# Mutating a minibinder against UPF0235 protein E6I75_10040

One arginine stands out on the strands of UPF0235 protein E6I75_10040, from a Chloroflexota bacterium: the starting 67-residue minibinder surrounds it with acidic side chains and a phenylalanine. All structures and binding effects described here are computed, not measured.

Target: MLRLAVLAHPAARVERVELLDDASLGVWVRARPVEGQANVAIERAIALALGLRSRQVRMVGGSTSRRKIVEIDLPSRAVLEDRLGTRPTT

Starting binder: QRRRRLSPDDVMFIAAFAYIEYYRRRGDREGLRRAYRAFLRAVRREPPDDPEAAREIERLFREALAQ

Modelled complex:
């Protein structure tokens, strides 16, 4: 299990997941910053971006904050980086 | 979408998380307590722009120490 810091951006117009320079994630979701709704959307957005099932991403800290901690079912940060930044030619 | 730079409070949170994870993975409870005290001293000397950022980090330390 891999633990990462997440900086959450609820109520966004476009959903996206971005790897930040210091190996944390920026996550934009449409869900409003209402207790529980944004957290589920964040877990799902991360899972979709990484090609994982939703059960493979779990929020473990910061549930009421834009600064959150998630556990991701991947073996390493390097694998996560490859999945987010992988391009065949560029 | 255009946000590439982290705020100082965001940087502090990420750094604190990295220290907590370092000591947690090693089972180093004494190291974790020392890091917590150092964090509290640092916040006293230079409070963050957003007080909630410091409270979030304190929660992470307390949760780690309660293990």
């Amino acid at each position: 299990m891999l633990r990462l810091a997440v900086l959450a951006h609820p109520a966004a117009r476009v959903e996206r997941v971005e790897l930040l320079d210091d190996a944390s994630l920026g996550v934009w979701v449409r869900a409003r910053p209402v207790e529980g709704q944004a957290n589920v959307a964040i877990e799902r957005a991360i899972a979709l971006a990484l090609g994982l099932r939703s059960r493979q991403v779990r929020m473990v800290g910061g549930s009421t904050s834009r600064r959150k901690i998630v556990e991701i079912d991947l073996p390493s940060r390097a694998v996560l980086e490859d999945r987010l930044g992988t391009r065949p030619t560029t | 979408q255009r946000r590439r730079r982290l705020s100082p409070d965001d940087v502090m949170f990420i750094a604190a998380f990295a220290y907590i994870e370092y000591y947690r993975r090693r089972g180093d409870r004494e190291g974790l307590r020392r890091a917590y005290r150092a964090f509290l001293r640092a916040v006293r000397r230079e409070p963050p722009d957003d007080p909630e950022a410091a409270r979030e980090i304190e929660r992470l330390f307390r949760e780690a120490l309660a293990q």

Mutations always refer to the binder, and each step builds on the running best.

## Step 1: D10W and F17D

In helix 1, Asp10 touches target Leu7 and forms salt bridges with Arg66 and Arg67, while Phe17 covers target Arg3, Leu4, Ala5 and Ile69. The variant ranks far worse, with no reliable placement on the target. Lost charge pairing and a carboxylate on a largely nonpolar patch could each be responsible.

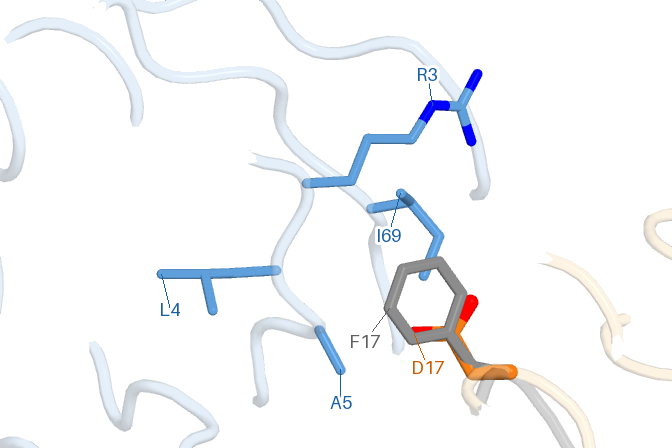
F17D is overlaid on the earlier pose, with the old side chain gray, the new one orange, and target Arg3, Leu4, Ala5 and Ile69 blue. Throughout, dashed lines are the polar contacts of just the one model drawn; only those that persist from model to model count as bonds in the text.

## Step 2: I14V, F17G and E21Y

Phe17 changes along with its helix neighbors: Ile14, against target Asp22 and Ser24, and Glu21, paired with target Arg3. The modelled interface deteriorates sharply, leaving the pose uncertain. Glycine removes the ring and may loosen the helix, though its effect is not isolated.

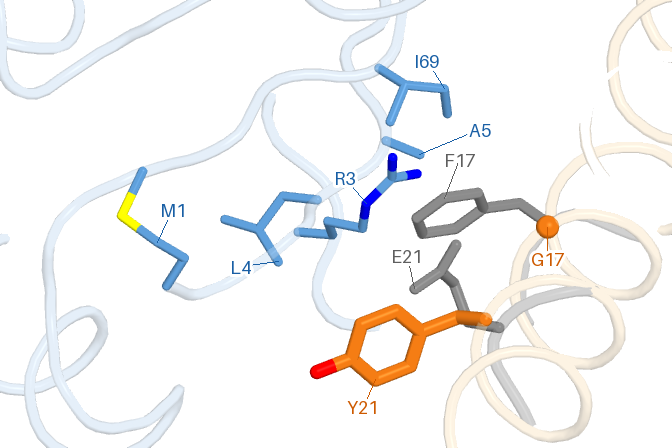
E21Y and F17G are overlaid on the earlier pose near target Arg3, Ala5 and Ile69.

## Step 3: Q1E and F13L

Terminal Gln1 has no stable partner; Phe13, in helix 1, rests on target Arg67 and Ile69. This pair ranks far lower and docks unconvincingly. Leucine may be a poor substitute for a flat ring against arginine.

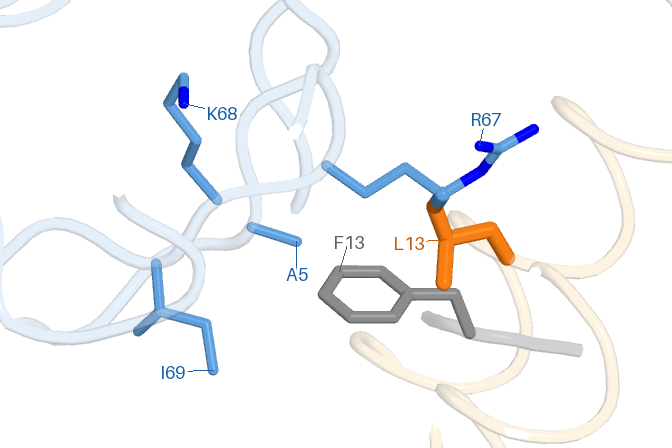
F13L appears with target Arg67, Lys68 and Ile69.

## Step 4: D9E, I14L and A18R

Along helix 1, Asp9 grazes target Arg67, Ile14 meets target Asp22 and Ser24, and Ala18 makes no lasting contact. The modelled interface improves, and this variant replaces the start as the running best.

Arg18 forms salt bridges with target Asp21 and Asp22, Leu14 lies against target Leu7, and Glu9 stays peripheral. The new charge pairing plausibly outweighs the loss of Phe13's contact with target Ile69 and Asp50's bridge to target Arg67.

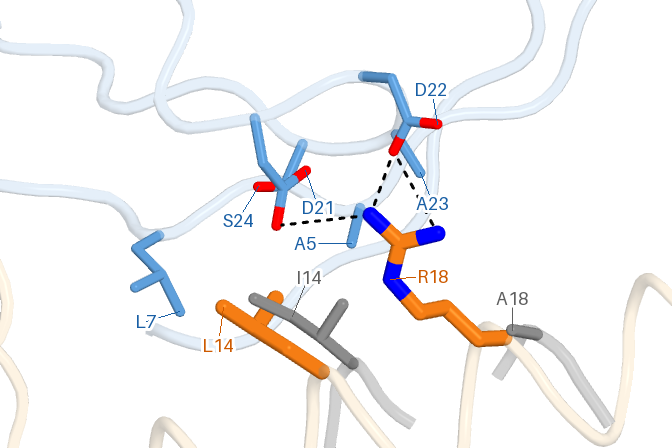
I14L and A18R appear with target Leu7, Asp21 and Asp22.

## Step 5: R2H, R18H and E21P

Loop residue Arg2 has no regular partner, Arg18 bridges the target aspartates, and Glu21 leans on target Arg3. The result ranks far worse, without a dependable pose. Proline probably disrupts helix 1, and mostly neutral histidine would pair poorly with acids.

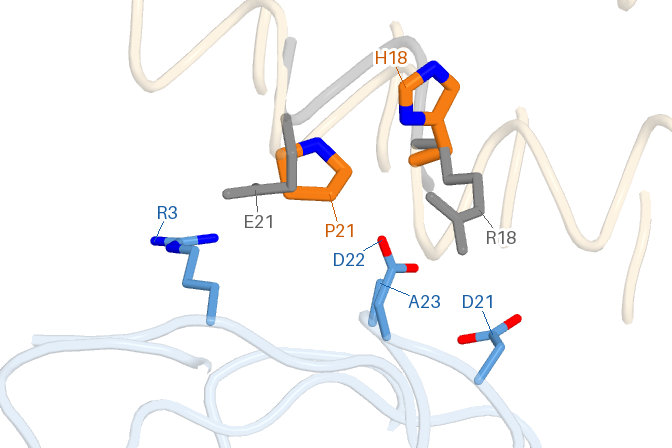
R18H and E21P are overlaid on the earlier pose near target Arg3, Asp21 and Asp22.

## Step 6: E9V and D10L

Glu9 skims target Arg67, while Asp10 pairs with target Arg66 and Arg67. Replacing both ranks far lower, and no clear docking emerges. Nonpolar side chains likely leave these arginines short of countercharge.

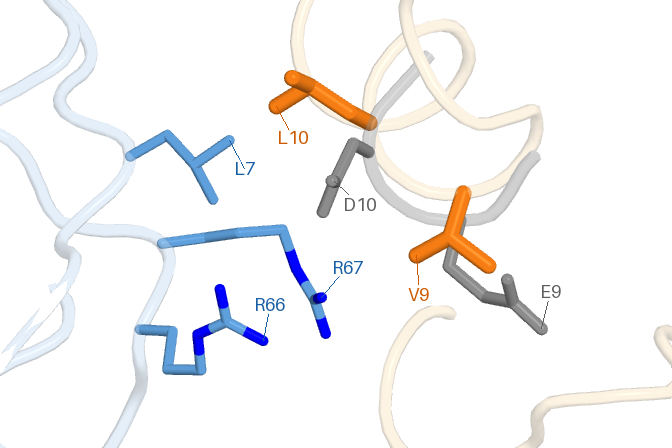
D10L and E9V appear with target Leu7, Arg66 and Arg67.

## Step 7: E46L and E56L

Glu46 lies in a loop without steady contacts; Glu56, in helix 3, hydrogen-bonds to target Ser65 and pairs with Arg67. The variant ranks higher and becomes the running best.

The pose shifts, settling Leu56 on target Gly61 and Ile69, while Leu46 stays unengaged. Binder Ser7 and Asp50 gain hydrogen bonds to target Arg67 and Ser65, respectively, and Phe13 regains target Ile69. Binder Glu21 and Arg24 leave target Arg3. Nonpolar packing and reduced repulsion between arginines may both contribute.

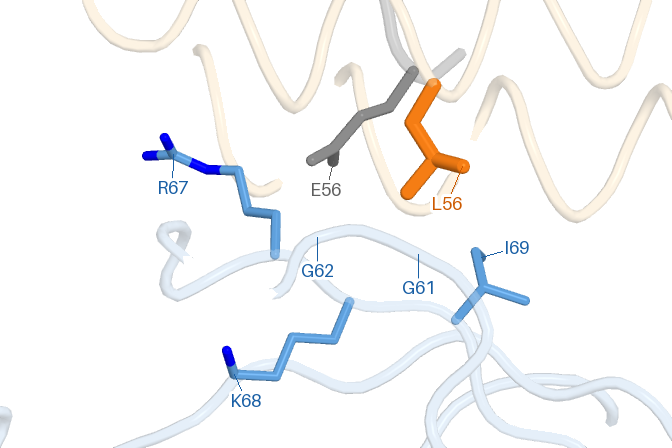
E56L appears near target Gly61, Arg67 and Ile69, with the old binder overlaid on the new pose.

## Step 8: E52Q and E63D

In helix 3, Glu52 nestles against the target loop at Gly62 and Thr64, hydrogen-bonding to the Ser63 and Thr64 backbone and the Thr64 side chain. Glu63 pairs with target Arg3. The modelled interface deteriorates. Gln52 merely brushes target Thr64, Asp63 disengages, and Leu56 loses its packing. The loop may prefer a carboxylate, and aspartate may be too short to reach the arginine.

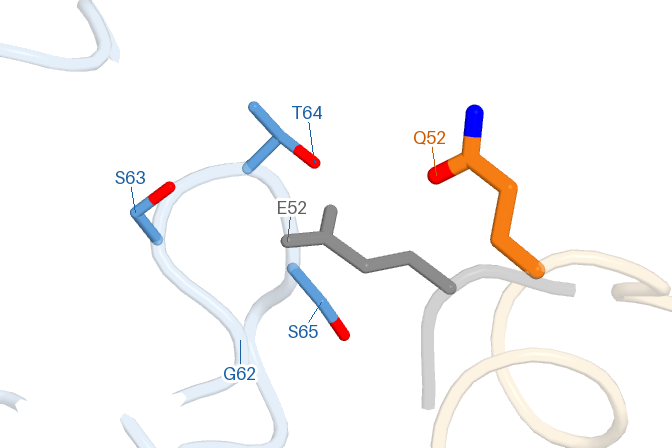
E52Q appears with the target loop from Gly62 to Ser65.

## Step 9: L14F and E52A

Leu14 touches target Leu7, and Glu52 holds the same target loop. Together the mutations rank worse. Phe14 spreads over target Ala5, Val6, Leu7 and Ser24, but Ala52 loses the loop hydrogen bonds, which probably cancels any benefit.

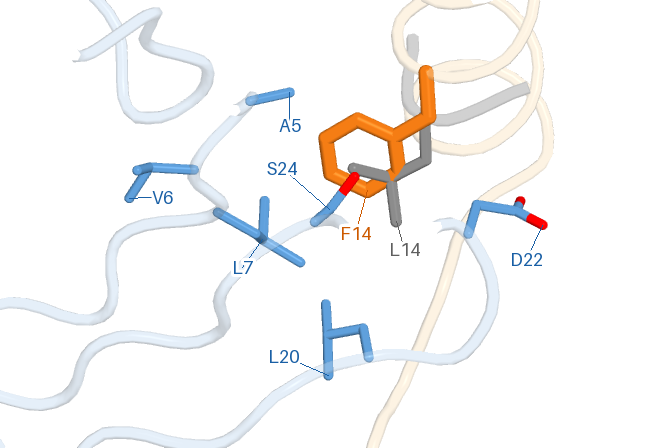
L14F appears with target Ala5, Val6, Leu7 and Ser24.

## Step 10: R2Q, D10S and F13L

Arg2 grazes target Arg16, Asp10 bridges target Arg66 and Arg67, and Phe13 lies across target Arg67, Lys68 and Ile69. This design ranks far lower and cannot be placed reliably. F13L recurs from step 3, but losing the charge at position 10 is also a plausible cause.

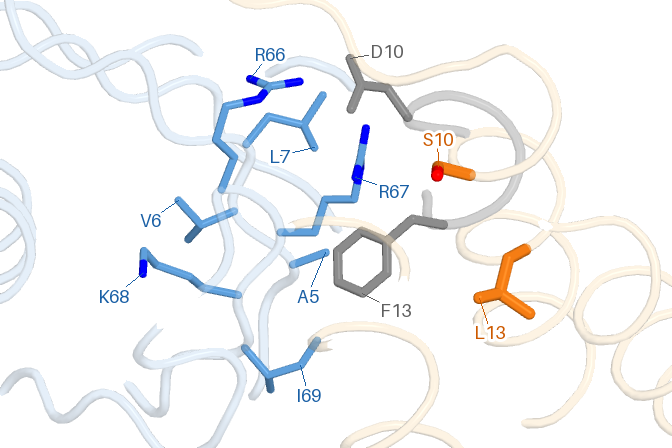
F13L and D10S are overlaid on the earlier pose near target Leu7, Arg66, Arg67 and Ile69.

## Step 11: L6M and Y19A

Loop residue Leu6 only just reaches target Leu7, and Tyr19, in helix 1, has no persistent contact. The pair ranks better and is carried forward. Met6 now rests on target Leu7, perhaps through its longer reach, while Ala19 stays uninvolved. Leu14 adds target Ser24, and Asp50 loses a salt bridge to target Arg67. Neither mutation is tested alone.

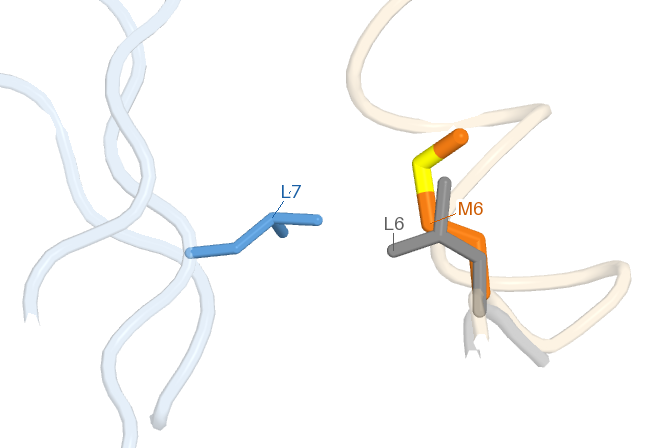
L6M appears beside target Leu7.

## Step 12: F13A, R25Y and D49Y

Phe13 covers target Arg67 through Ile69, Arg25 in helix 1 sits near the like-charged target Arg77, and loop residue Asp49 pairs with target Arg67. The modelled interface deteriorates severely, with no trustworthy pose. Losing the ring and the salt bridge likely outweighs any relief from repulsion.

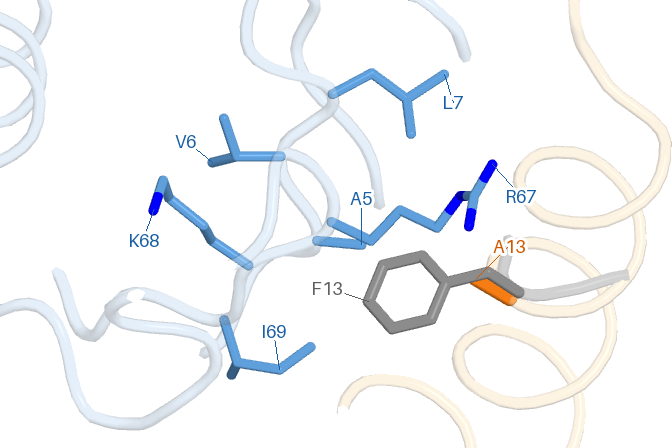
F13A is overlaid on the earlier pose near target Arg67, Lys68 and Ile69.

## Step 13: F17G and R18P

Phe17 spans target Arg3 through Ala5, Ala23 and Ile69; Arg18 pairs with target Asp21 and Asp22. The variant ranks far worse, its placement unresolved. Adjacent glycine and proline remove both interacting side chains and probably destabilize the helix.

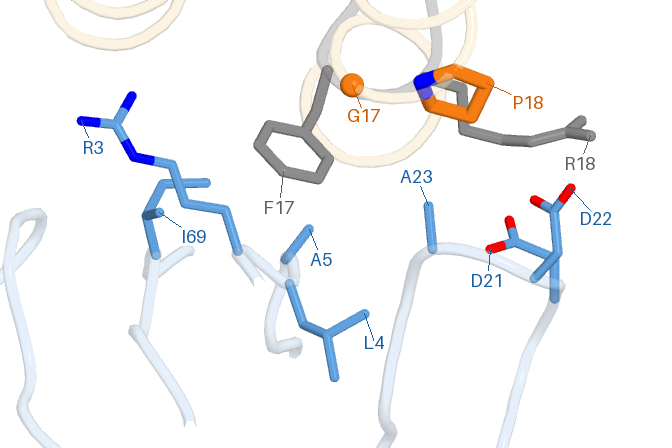
F17G and R18P are overlaid on the earlier pose near target Ala5, Asp21, Asp22 and Ile69.

## Step 14: L14I and R18A

Leu14 contacts target Leu7 and Ser24, a turn away from Arg18 and its salt bridges. This combination ranks lower. Ile14 keeps the same partners, whereas Ala18 only skims target Ala23, pointing to lost charge pairing as the likelier cause.

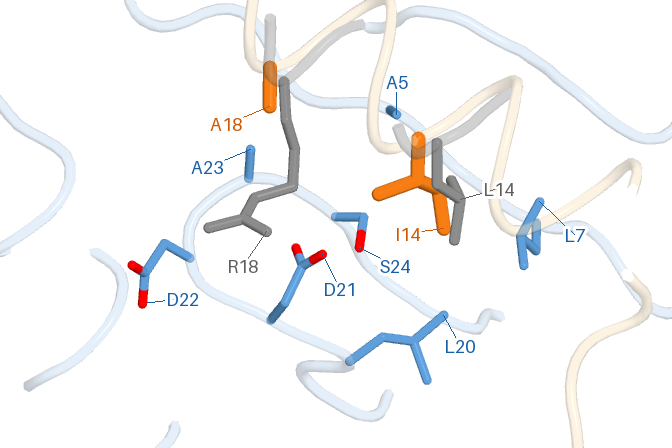
L14I and R18A appear with target Leu7, Asp21, Asp22 and Ser24.

## Step 15: A53P and R59L

In helix 3, Ala53 touches target Arg67, and Arg59 hydrogen-bonds to the backbone of target Val60. The modelled interface deteriorates. Pro53 meets target Ser65 and Arg67, but Leu59 disengages, and binder Asp49, Asp50 and Glu52 lose contacts. The missing backbone bond or distortion from proline could explain it.

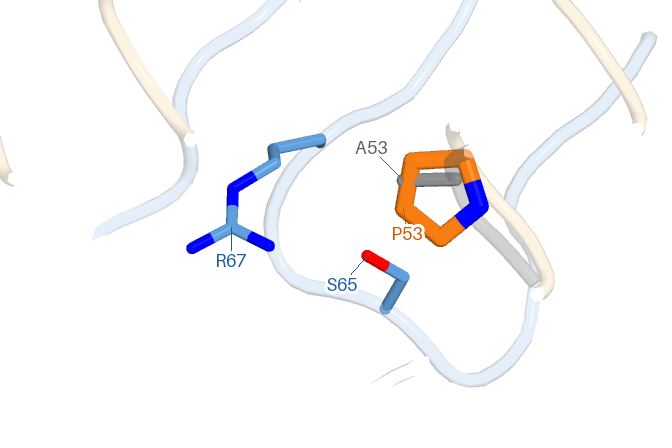
A53P appears with target Ser65 and Arg67.

## Step 16: E9N and D10L

Glu9 brushes target Arg67, while Asp10 bridges to it and touches target Leu7. The design ranks far worse and finds no convincing pose. With polar asparagine at position 9 the outcome matches step 6, casting suspicion on the shared D10L.

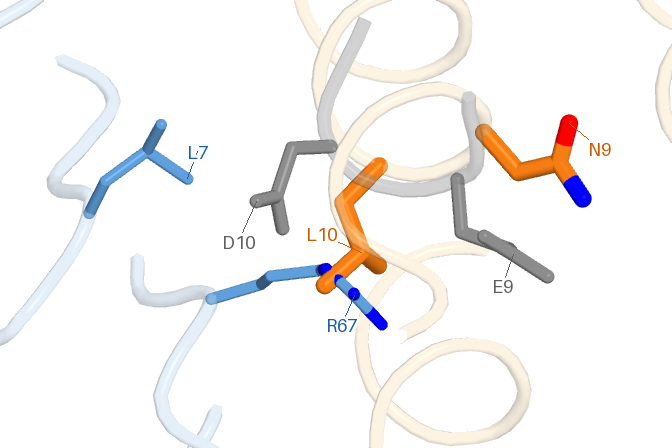
D10L and E9N appear with target Leu7 and Arg67.

## What the target wants from a binder

The overall best comes from step 11. It carries L6M, D9E, I14L, A18R, Y19A, E46L and E56L, ranks far better than the start, and has a confidently predicted interface.

Final binder: QRRRRMSPEDVMFLAAFRAIEYYRRRGDREGLRRAYRAFLRAVRRLPPDDPEAARLIERLFREALAQ

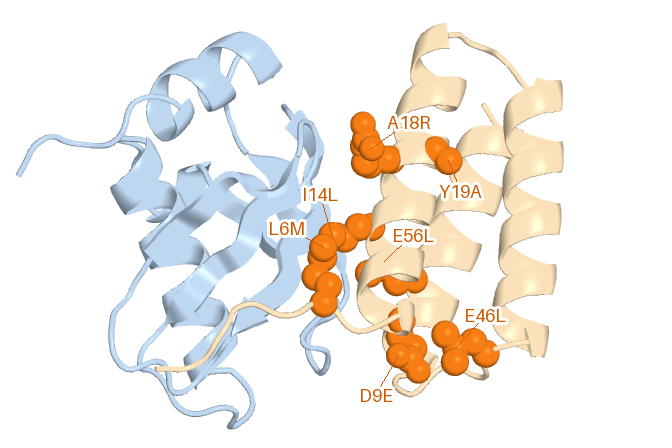
The final complex shows the target in pale blue and the binder in pale orange, with side chains that differ from the start as orange spheres.

Since mutations always come in groups, each position's role is an inference. On binder helix 1, the predictions favor an acid at 10 for target Arg67, aromatic rings at 13 and 17 across the strands around target Ile69, and arginine at 18 for target Asp21 and Asp22. Nonpolar side chains at 6 and 14 suit target Leu7.

On helix 3, they favor glutamate at 52 for the target's Thr64 loop, leucine at 56 against target Gly61 and Ile69, and a hydrogen-bond donor at 59 for target Val60. They disfavor shrinking either phenylalanine, removing the charge at 10, 18 or 52, and putting glycine or proline into the contacting helices.